A tryptophan on a helix is the landmark of this site on an SH3b domain-containing protein from Rhizobium. The site also takes in strands and loops bearing an arginine, a tyrosine and two neighbouring acidic residues. The binder is a 113-residue nanobody, numbered sequentially along its chain, with binding loops CDR1, CDR2 and CDR3. Every structure and binding outcome here is a computer prediction, not a measurement.

Target: MKFRTKIQLTLLAGALATAGPIVGQAAATEYAKTDVVLRSGPSALFPAVGTVLAGSRVHMYGCTKQIRWCDVRVCGRRGWIPSGDVDIEYHRQRMPISTYVHVAEKPAIAVVSFDIDTYWSQNYSQLYFYDEIGNWRTIN

Starting nanobody: QVQLVESGGGLVQPGRSLRLSCAASGYTISRYYSAWYRQAPGKQRELVASISRFGSTKYADSVKGRFTISRDNGKNTVYLQMNSLKPEDTAVYYCNVDGDLYWGQGTQVTVSS

Folding the sequences together gives this model.
Amino acid sequence: MKFRTKIQLTLLAGALATAGPIVGQAAATEYAKTDVVLRSGPSALFPAVGTVLAGSRVHMYGCTKQIRWCDVRVCGRRGWIPSGDVDIEYHRQRMPISTYVHVAEKPAIAVVSFDIDTYWSQNYSQLYFYDEIGNWRTIN
Amino acid sequence: QVQLVESGGGLVQPGRSLRLSCAASGYTISRYYSAWYRQAPGKQRELVASISRFGSTKYADSVKGRFTISRDNGKNTVYLQMNSLKPEDTAVYYCNVDGDLYWGQGTQVTVSS
Repeated sequence: MKFRTKIQLTLLAGALATAGPIVGQAAATEYAKTDVVLRSGPSALFPAVGTVLAGSRVHMYGCTKQIRWCDVRVCGRRGWIPSGDVDIEYHRQRMPISTYVHVAEKPAIAVVSFDIDTYWSQNYSQLYFYDEIGNWRTIN
Repeated sequence: QVQLVESGGGLVQPGRSLRLSCAASGYTISRYYSAWYRQAPGKQRELVASISRFGSTKYADSVKGRFTISRDNGKNTVYLQMNSLKPEDTAVYYCNVDGDLYWGQGTQVTVSS
């Protein structure tokens, strides 16, 4: 799936707030760069828990130490997407994480770890794969 | 990208057998959960059988002992062997891979005397 170039003027989207509830821009906001599968852990082998459309705003909790996978919430669902599929809006410009860490004066990407017992029990206890969590622990 | 193609449906008499196949391309199905669902007209789609990445199988109560899900990794194909078919098994059967992520187009199974 090709990603969409929405970097230039999300300012137009900002202007749309003239009539309804006003949503202020955060100092940095995160978006899905492409259509991407939301995974139940930081690997493509973990069960999928949804899909994320390109351009969707996401809430990013952080990324793994090597910044390969990022823990996000989008449309009420929690999961992991590859770091390469995240754009960060910084100073009204959208850019990949790799660019953000070089151009931001004080870049802060929280480092998160994956504890399957906590993560799955909080987010996926009703899903089909939960009862095999013991098997998934051994994949580590 | 990923495609799932079901085959093997048809019209059969009660008590007969059918074998459904779901051939996958662009995806290694042995690494993921696979399932067969069915939907009769006017009813909600229901799980029929599943096989986990680890080989564990589950069946709807209505098909236990009659249906068997299996996987052939060399052909990248999931099967549903349906024995002792009953009229209430009449439905469109759908292949599903990786939870709700990938679905086939469906294959019609009709069991009538």

Each trial makes one or two swaps in the parent, the best nanobody so far.

## Trial 1: Y33N

Q: Binder Tyr33, in CDR1, rests against target Tyr128. What is Y33N predicted to do to the interaction?

A: It loosens it greatly, leaving no reliable pose. Asparagine probably offers too little flat surface to the target's ring. The parent stays.

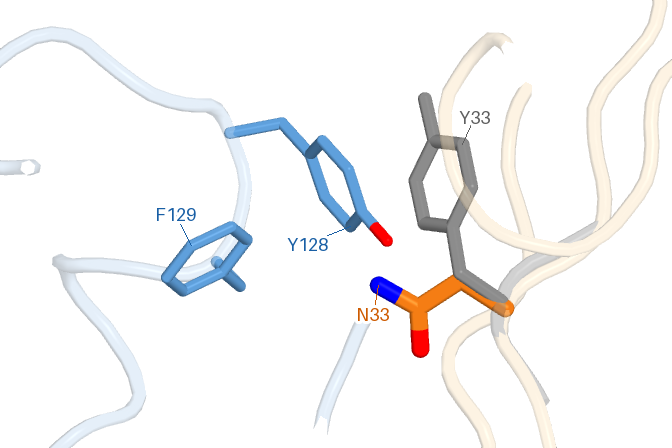
Y33N near target Tyr128 and Phe129, with the old side chain gray, the new one orange and target residues blue. Throughout, dashed lines are the polar contacts of just the one model drawn; the text follows the consensus of the predictions, so the two can differ.

## Trial 2: F54H

Q: Binder Phe54, in CDR2, lies against Asn135, Trp136 and Ile139 of the target's helix. Would F54H be a predicted upgrade for binding?

A: No, a large downgrade, with no dependable placement. Histidine is likely too small and polar for this mostly greasy patch.

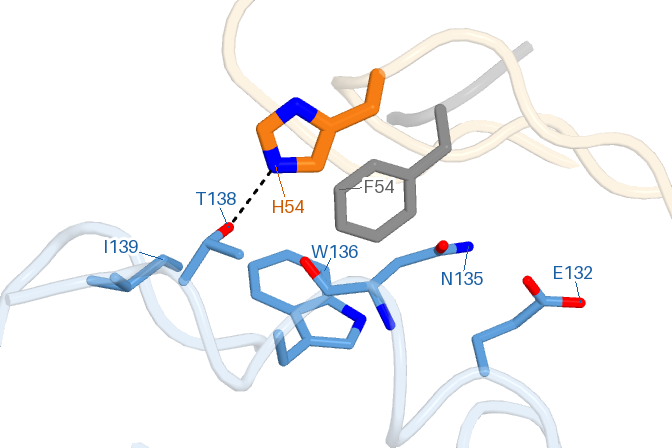
F54H beside target Asn135, Trp136 and Ile139.

## Trial 3: D98Q

Q: Binder Asp98, in CDR3, forms a salt bridge with target Arg39 and a hydrogen bond to the backbone of target Ala48. Which way does predicted affinity move with D98Q?

A: Downward. The pose shifts, and Gln98 keeps only a hydrogen bond to Arg39. Both the charge and the short reach of aspartate seem useful here.

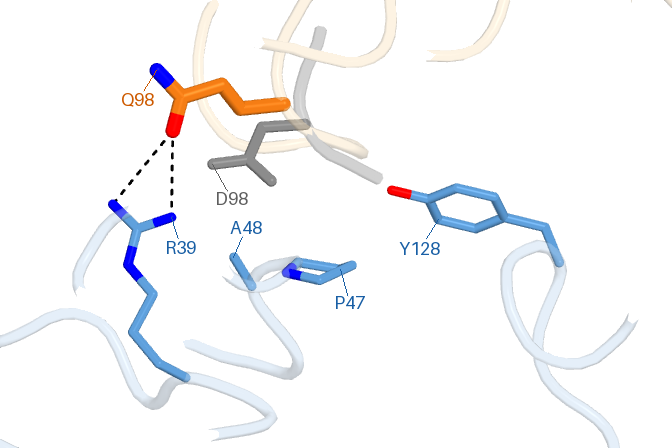
D98Q near target Arg39 and Ala48.

## Trial 4: F54W and G99F

Q: Binder Phe54 sits on the target's helix, while the backbone of Gly99, in CDR3, hydrogen-bonds to target Tyr128. Is a variant with F54W and G99F expected to bind less or more avidly than the parent?

A: Far less avidly, and no trustworthy pose emerges. Either larger side chain could crowd the interface, and the trial cannot separate their effects.

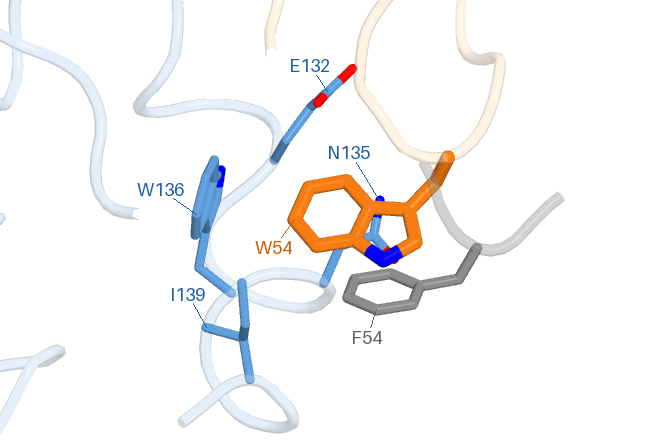
F54W beside target Asn135, Trp136 and Ile139.

## Trial 5: F54N

Q: Binder Phe54 covers target Asn135, Trp136 and Ile139. Would the F54N variant be predicted to bind better or worse than the parent?

A: Much worse, with its position on the target uncertain. A small polar amide presumably cannot replace the ring's hydrophobic contact.

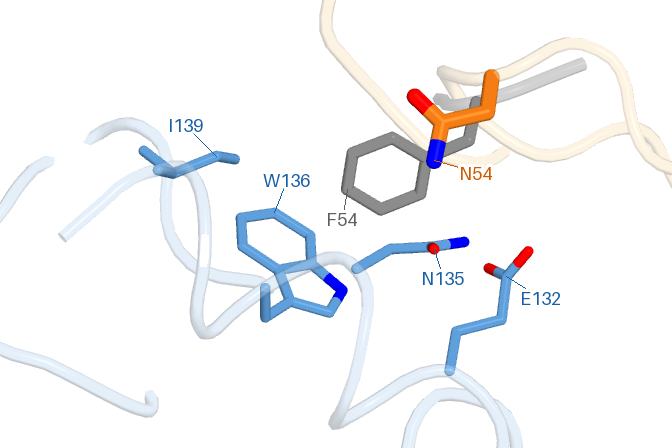
F54N near target Asn135, Trp136 and Ile139.

## Trial 6: Y33H

Q: Binder Tyr33 leans on target Tyr128. Does Y33H make the modelled binder stickier?

A: Yes, stickier, and Y33H joins the parent. His33 still meets Tyr128, so the contacts do not explain the gain. Perhaps a compact ring fits more easily while keeping the flat face that asparagine lacks.

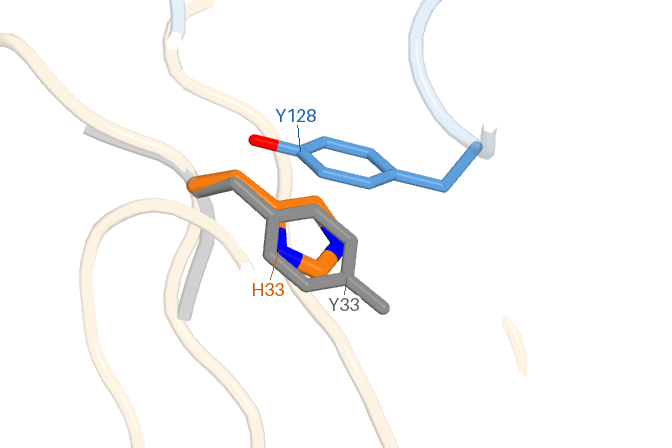
Y33H beside target Tyr128.

## Trial 7: S52V and D100E

Q: Binder Ser52, in CDR2, hydrogen-bonds to target Glu132, while Asp100, in CDR3, has no lasting target contact. What do S52V and D100E together do to the predicted interaction?

A: They loosen it sharply, and the nanobody takes a different pose. Val52 touches target Asn135. Glu100 makes a backbone-to-backbone hydrogen bond with target Ala48 and lies against Val49, Leu127 and Phe129. Losing the serine's hydroxyl may matter, but neither swap can be blamed alone.

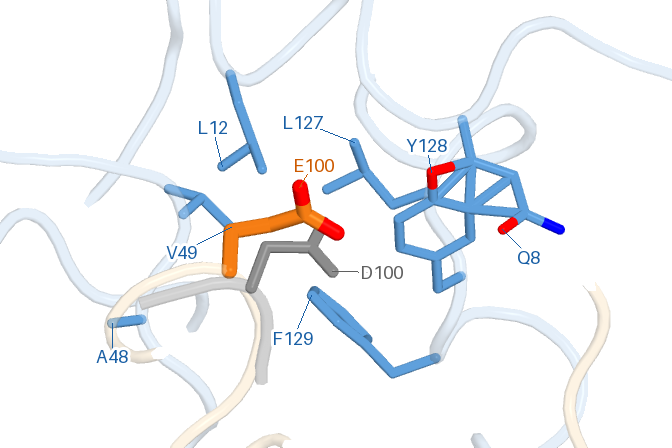
D100E with target residues including Ala48, Val49, Leu127 and Phe129.

## Trial 8: L101D

Q: Binder Leu101, in CDR3, nestles against target Val37 and Ala48. Suppose L101D goes in: is that an upgrade for predicted binding?

A: No, a steep downgrade, without a credible pose. Pressing a charge against these nonpolar residues is probably costly.

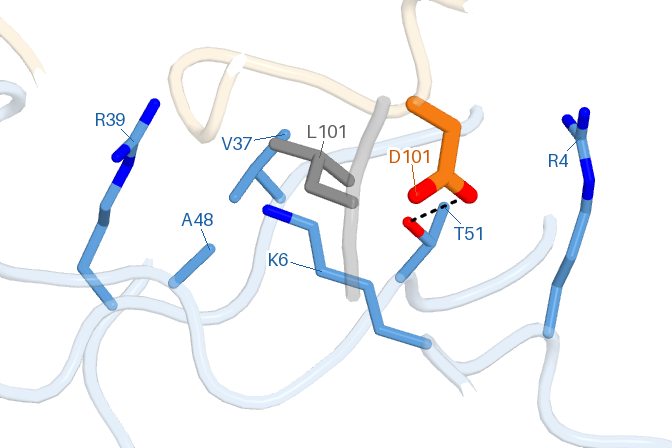
L101D near target Val37, Arg39, Ala48 and Thr51.

## Trial 9: R31L

Q: Binder Arg31, in CDR1, contacts target Leu45. In which direction does R31L move the computed affinity?

A: Upward, so R31L is carried forward. Leu31 touches the same Leu45, and likely supplies hydrophobic contact without a flexible, charged side chain to accommodate.

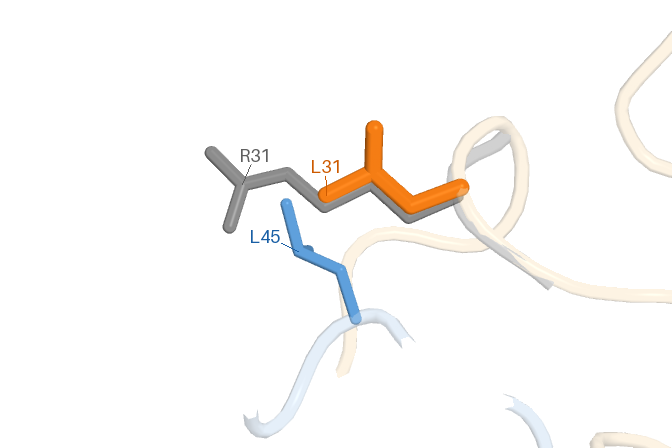
R31L beside target Leu45.

## Trial 10: S52T

Q: Binder Ser52 donates a hydrogen bond to target Glu132. Is the S52T variant predicted to bind less or more avidly than the parent?

A: Less avidly, although Thr52 keeps the bond and adds packing against Glu132. The contacts give no clear reason. A branched side chain may fit poorly here, which would also agree with the valine result.

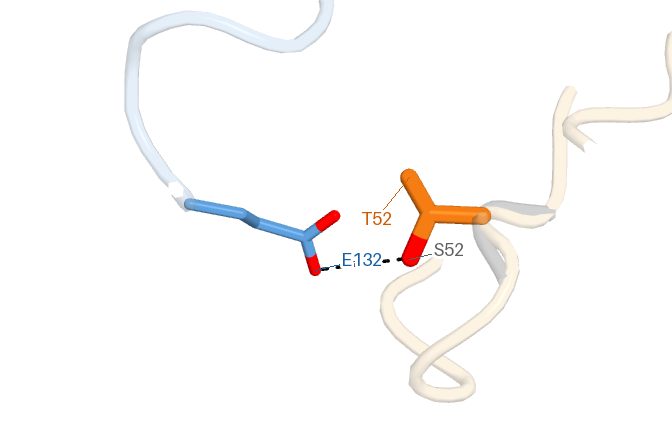
S52T beside target Glu132.

## Trial 11: L101P

Q: Binder Leu101 spans target Val37 and Ala48. Should the modelled L101P variant bind better or worse than the parent?

A: Far worse. Pro101 reaches only Val37, and the pose shifts. Two hydrogen bonds also go: binder Tyr32 to the backbone of target Ala44, and binder Gly99 to target Tyr128. Proline's short, rigid ring probably covers less surface and distorts CDR3.

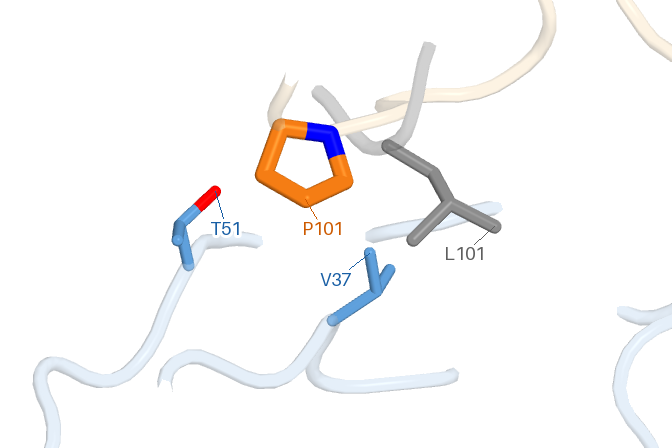
L101P near target Val37 and Thr51.

## Trial 12: I29L and S56N

Q: Binder Ile29, in CDR1, has no regular target contact, and Ser56, in CDR2, only grazes target Glu132. Are I29L and S56N together predicted to make the binder stickier?

A: Yes, stickier, and both enter the parent. Asn56 hydrogen-bonds to Glu132. Leu29 still makes no consistent contact, but nearby binder Tyr27 gains a hydrogen bond to target Arg39. Asparagine's longer reach and a subtle resettling of CDR1 could each contribute, so the credit belongs to the pair.

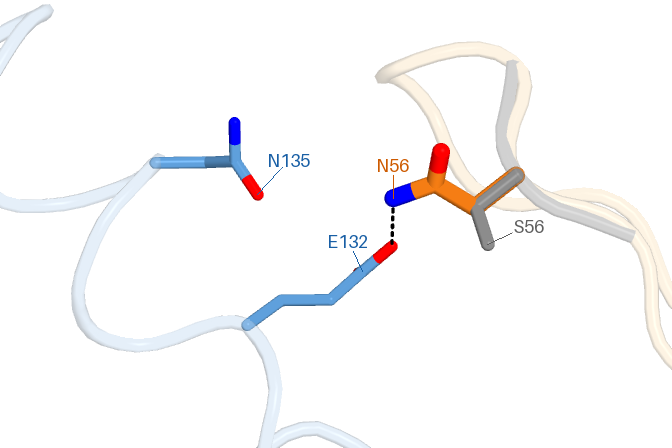
S56N near target Glu132 and Asn135.

## Trial 13: H33W

Q: Binder His33 sits against target Tyr128. What does H33W do to the modelled interaction?

A: It loosens it, though Trp33 still touches Tyr128. Among the four residues tried here, a small aromatic ring appears to fit best, with asparagine offering too little and the larger rings perhaps too much.

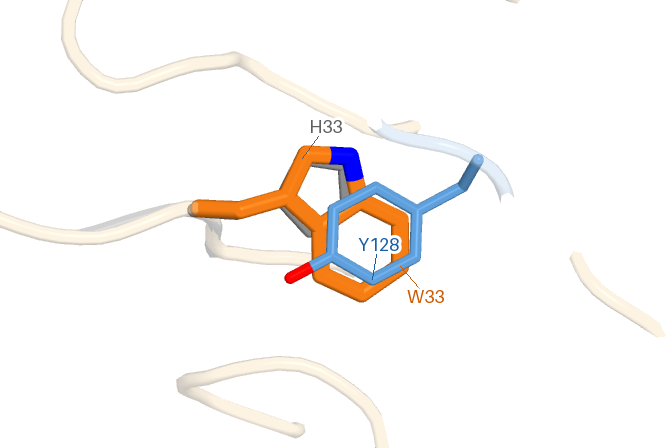
H33W beside target Tyr128.

## Trial 14: Y102D

Q: Binder Tyr102, in CDR3, makes no sustained contact with the target. Would Y102D be an upgrade for predicted binding?

A: No, a major downgrade. Asp102 has no steady contact either, yet the pose shifts. Binder Asn56 gains packing on target Glu132, but the Asp98 salt bridge and Tyr27 hydrogen bond to target Arg39 disappear, as does the Tyr32 bond to target Ala44. Tyr102 may support the shape of the binding loops.

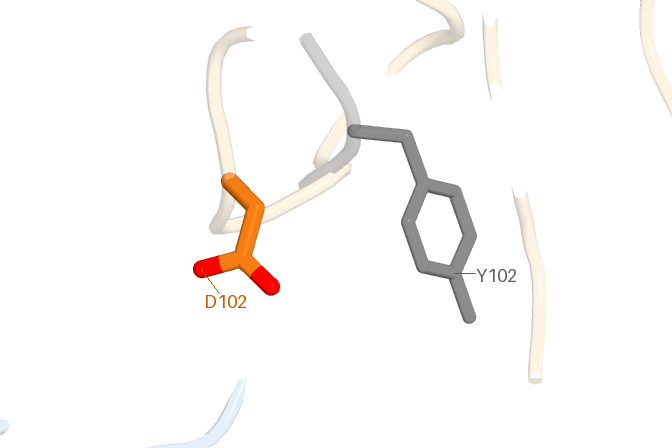
Y102D, with no target residue close enough to be drawn.

## Trial 15: Y32L

Q: Binder Tyr32, in CDR1, hydrogen-bonds to the backbone of target Ala44 and rests on target Leu45. Where does the expected affinity go with Y32L?

A: Downward, by a lot. Leu32 holds neither contact, probably because it lacks both the tyrosine's reach and its hydroxyl.

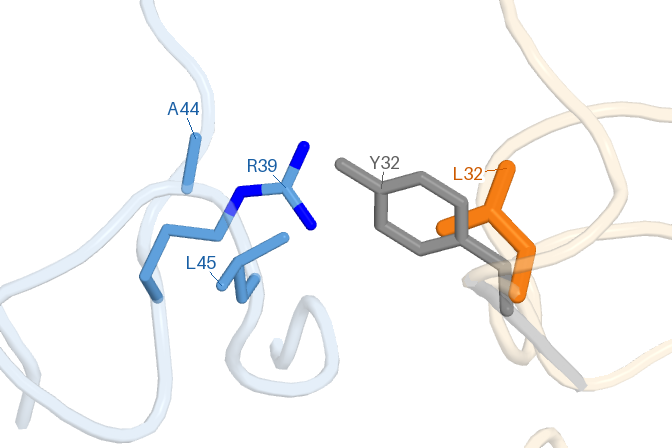
Y32L near target Arg39, Ala44 and Leu45.

## Trial 16: F54V

Q: In the current parent, binder Phe54 touches target Glu132, Asn135, Trp136 and Ile139. Is the F54V variant predicted to bind less or more avidly?

A: Much less avidly, with no convincing pose. Valine is nonpolar, so greasiness alone seems insufficient, and the patch likely needs the breadth of a phenyl ring too.

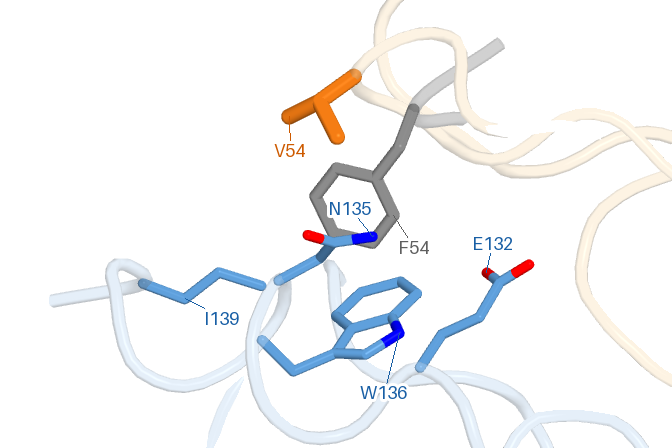
F54V beside target Glu132, Asn135, Trp136 and Ile139.

## Trial 17: L101V

Q: Binder Leu101 touches both Val37 and Ala48 on the target. Would L101V be expected to bind better or worse than the parent?

A: Worse. Val101 keeps Val37 but misses Ala48, and the bond from binder Tyr27 to target Arg39 is lost. Valine appears to have suitable chemistry but too little length.

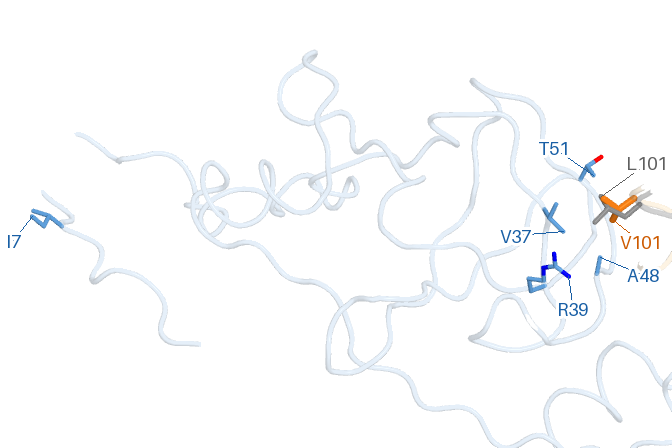
L101V near target Val37, Arg39 and Ala48.

## What this target wants

The best design is the one from trial 12, carrying I29L, R31L, Y33H and S56N. It is predicted to bind far better than the starting nanobody, and its modelled interface is confident.

Final nanobody: QVQLVESGGGLVQPGRSLRLSCAASGYTLSLYHSAWYRQAPGKQRELVASISRFGNTKYADSVKGRFTISRDNGKNTVYLQMNSLKPEDTAVYYCNVDGDLYWGQGTQVTVSS

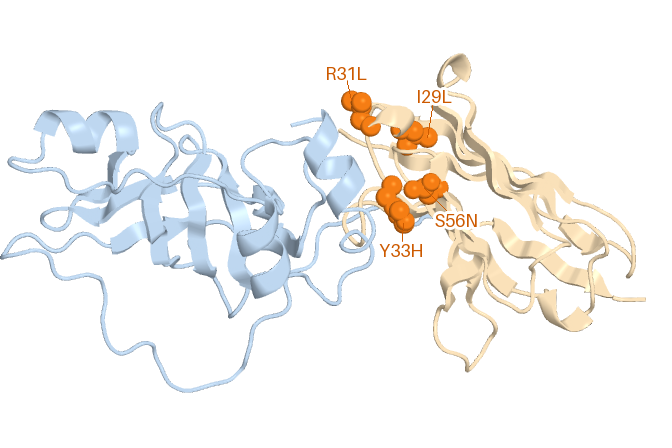
The whole final complex, with the target pale blue, the binder pale orange and side chains that differ from the start as orange spheres.

The predictions favor closely fitted nonpolar and aromatic side chains on the binder. These are Phe54 on the target's helix around Trp136, Leu101 across target Val37 and Ala48, Leu31 on target Leu45, and the compact ring of His33 against target Tyr128.

Around them, the favored design places precise polar partners. Binder Asp98 and Tyr27 engage target Arg39, and Tyr32 reaches the backbone of target Ala44. Binder Ser52 and Asn56 bond to target Glu132, although Asn56 is tested only together with Leu29. Binder Lys58 pairs with target Asp131, Arg53 lies on target Trp136, and the Gly99 backbone bonds to target Tyr128, but none of these three is tested alone.

The predictions disfavor smaller or more polar residues at binder positions 54 and 101, branching at 52, asparagine or tryptophan at 33, leucine at 32 and loss of the charge at 98. They also favor keeping Tyr102, which seems to matter without any steady contact with the target.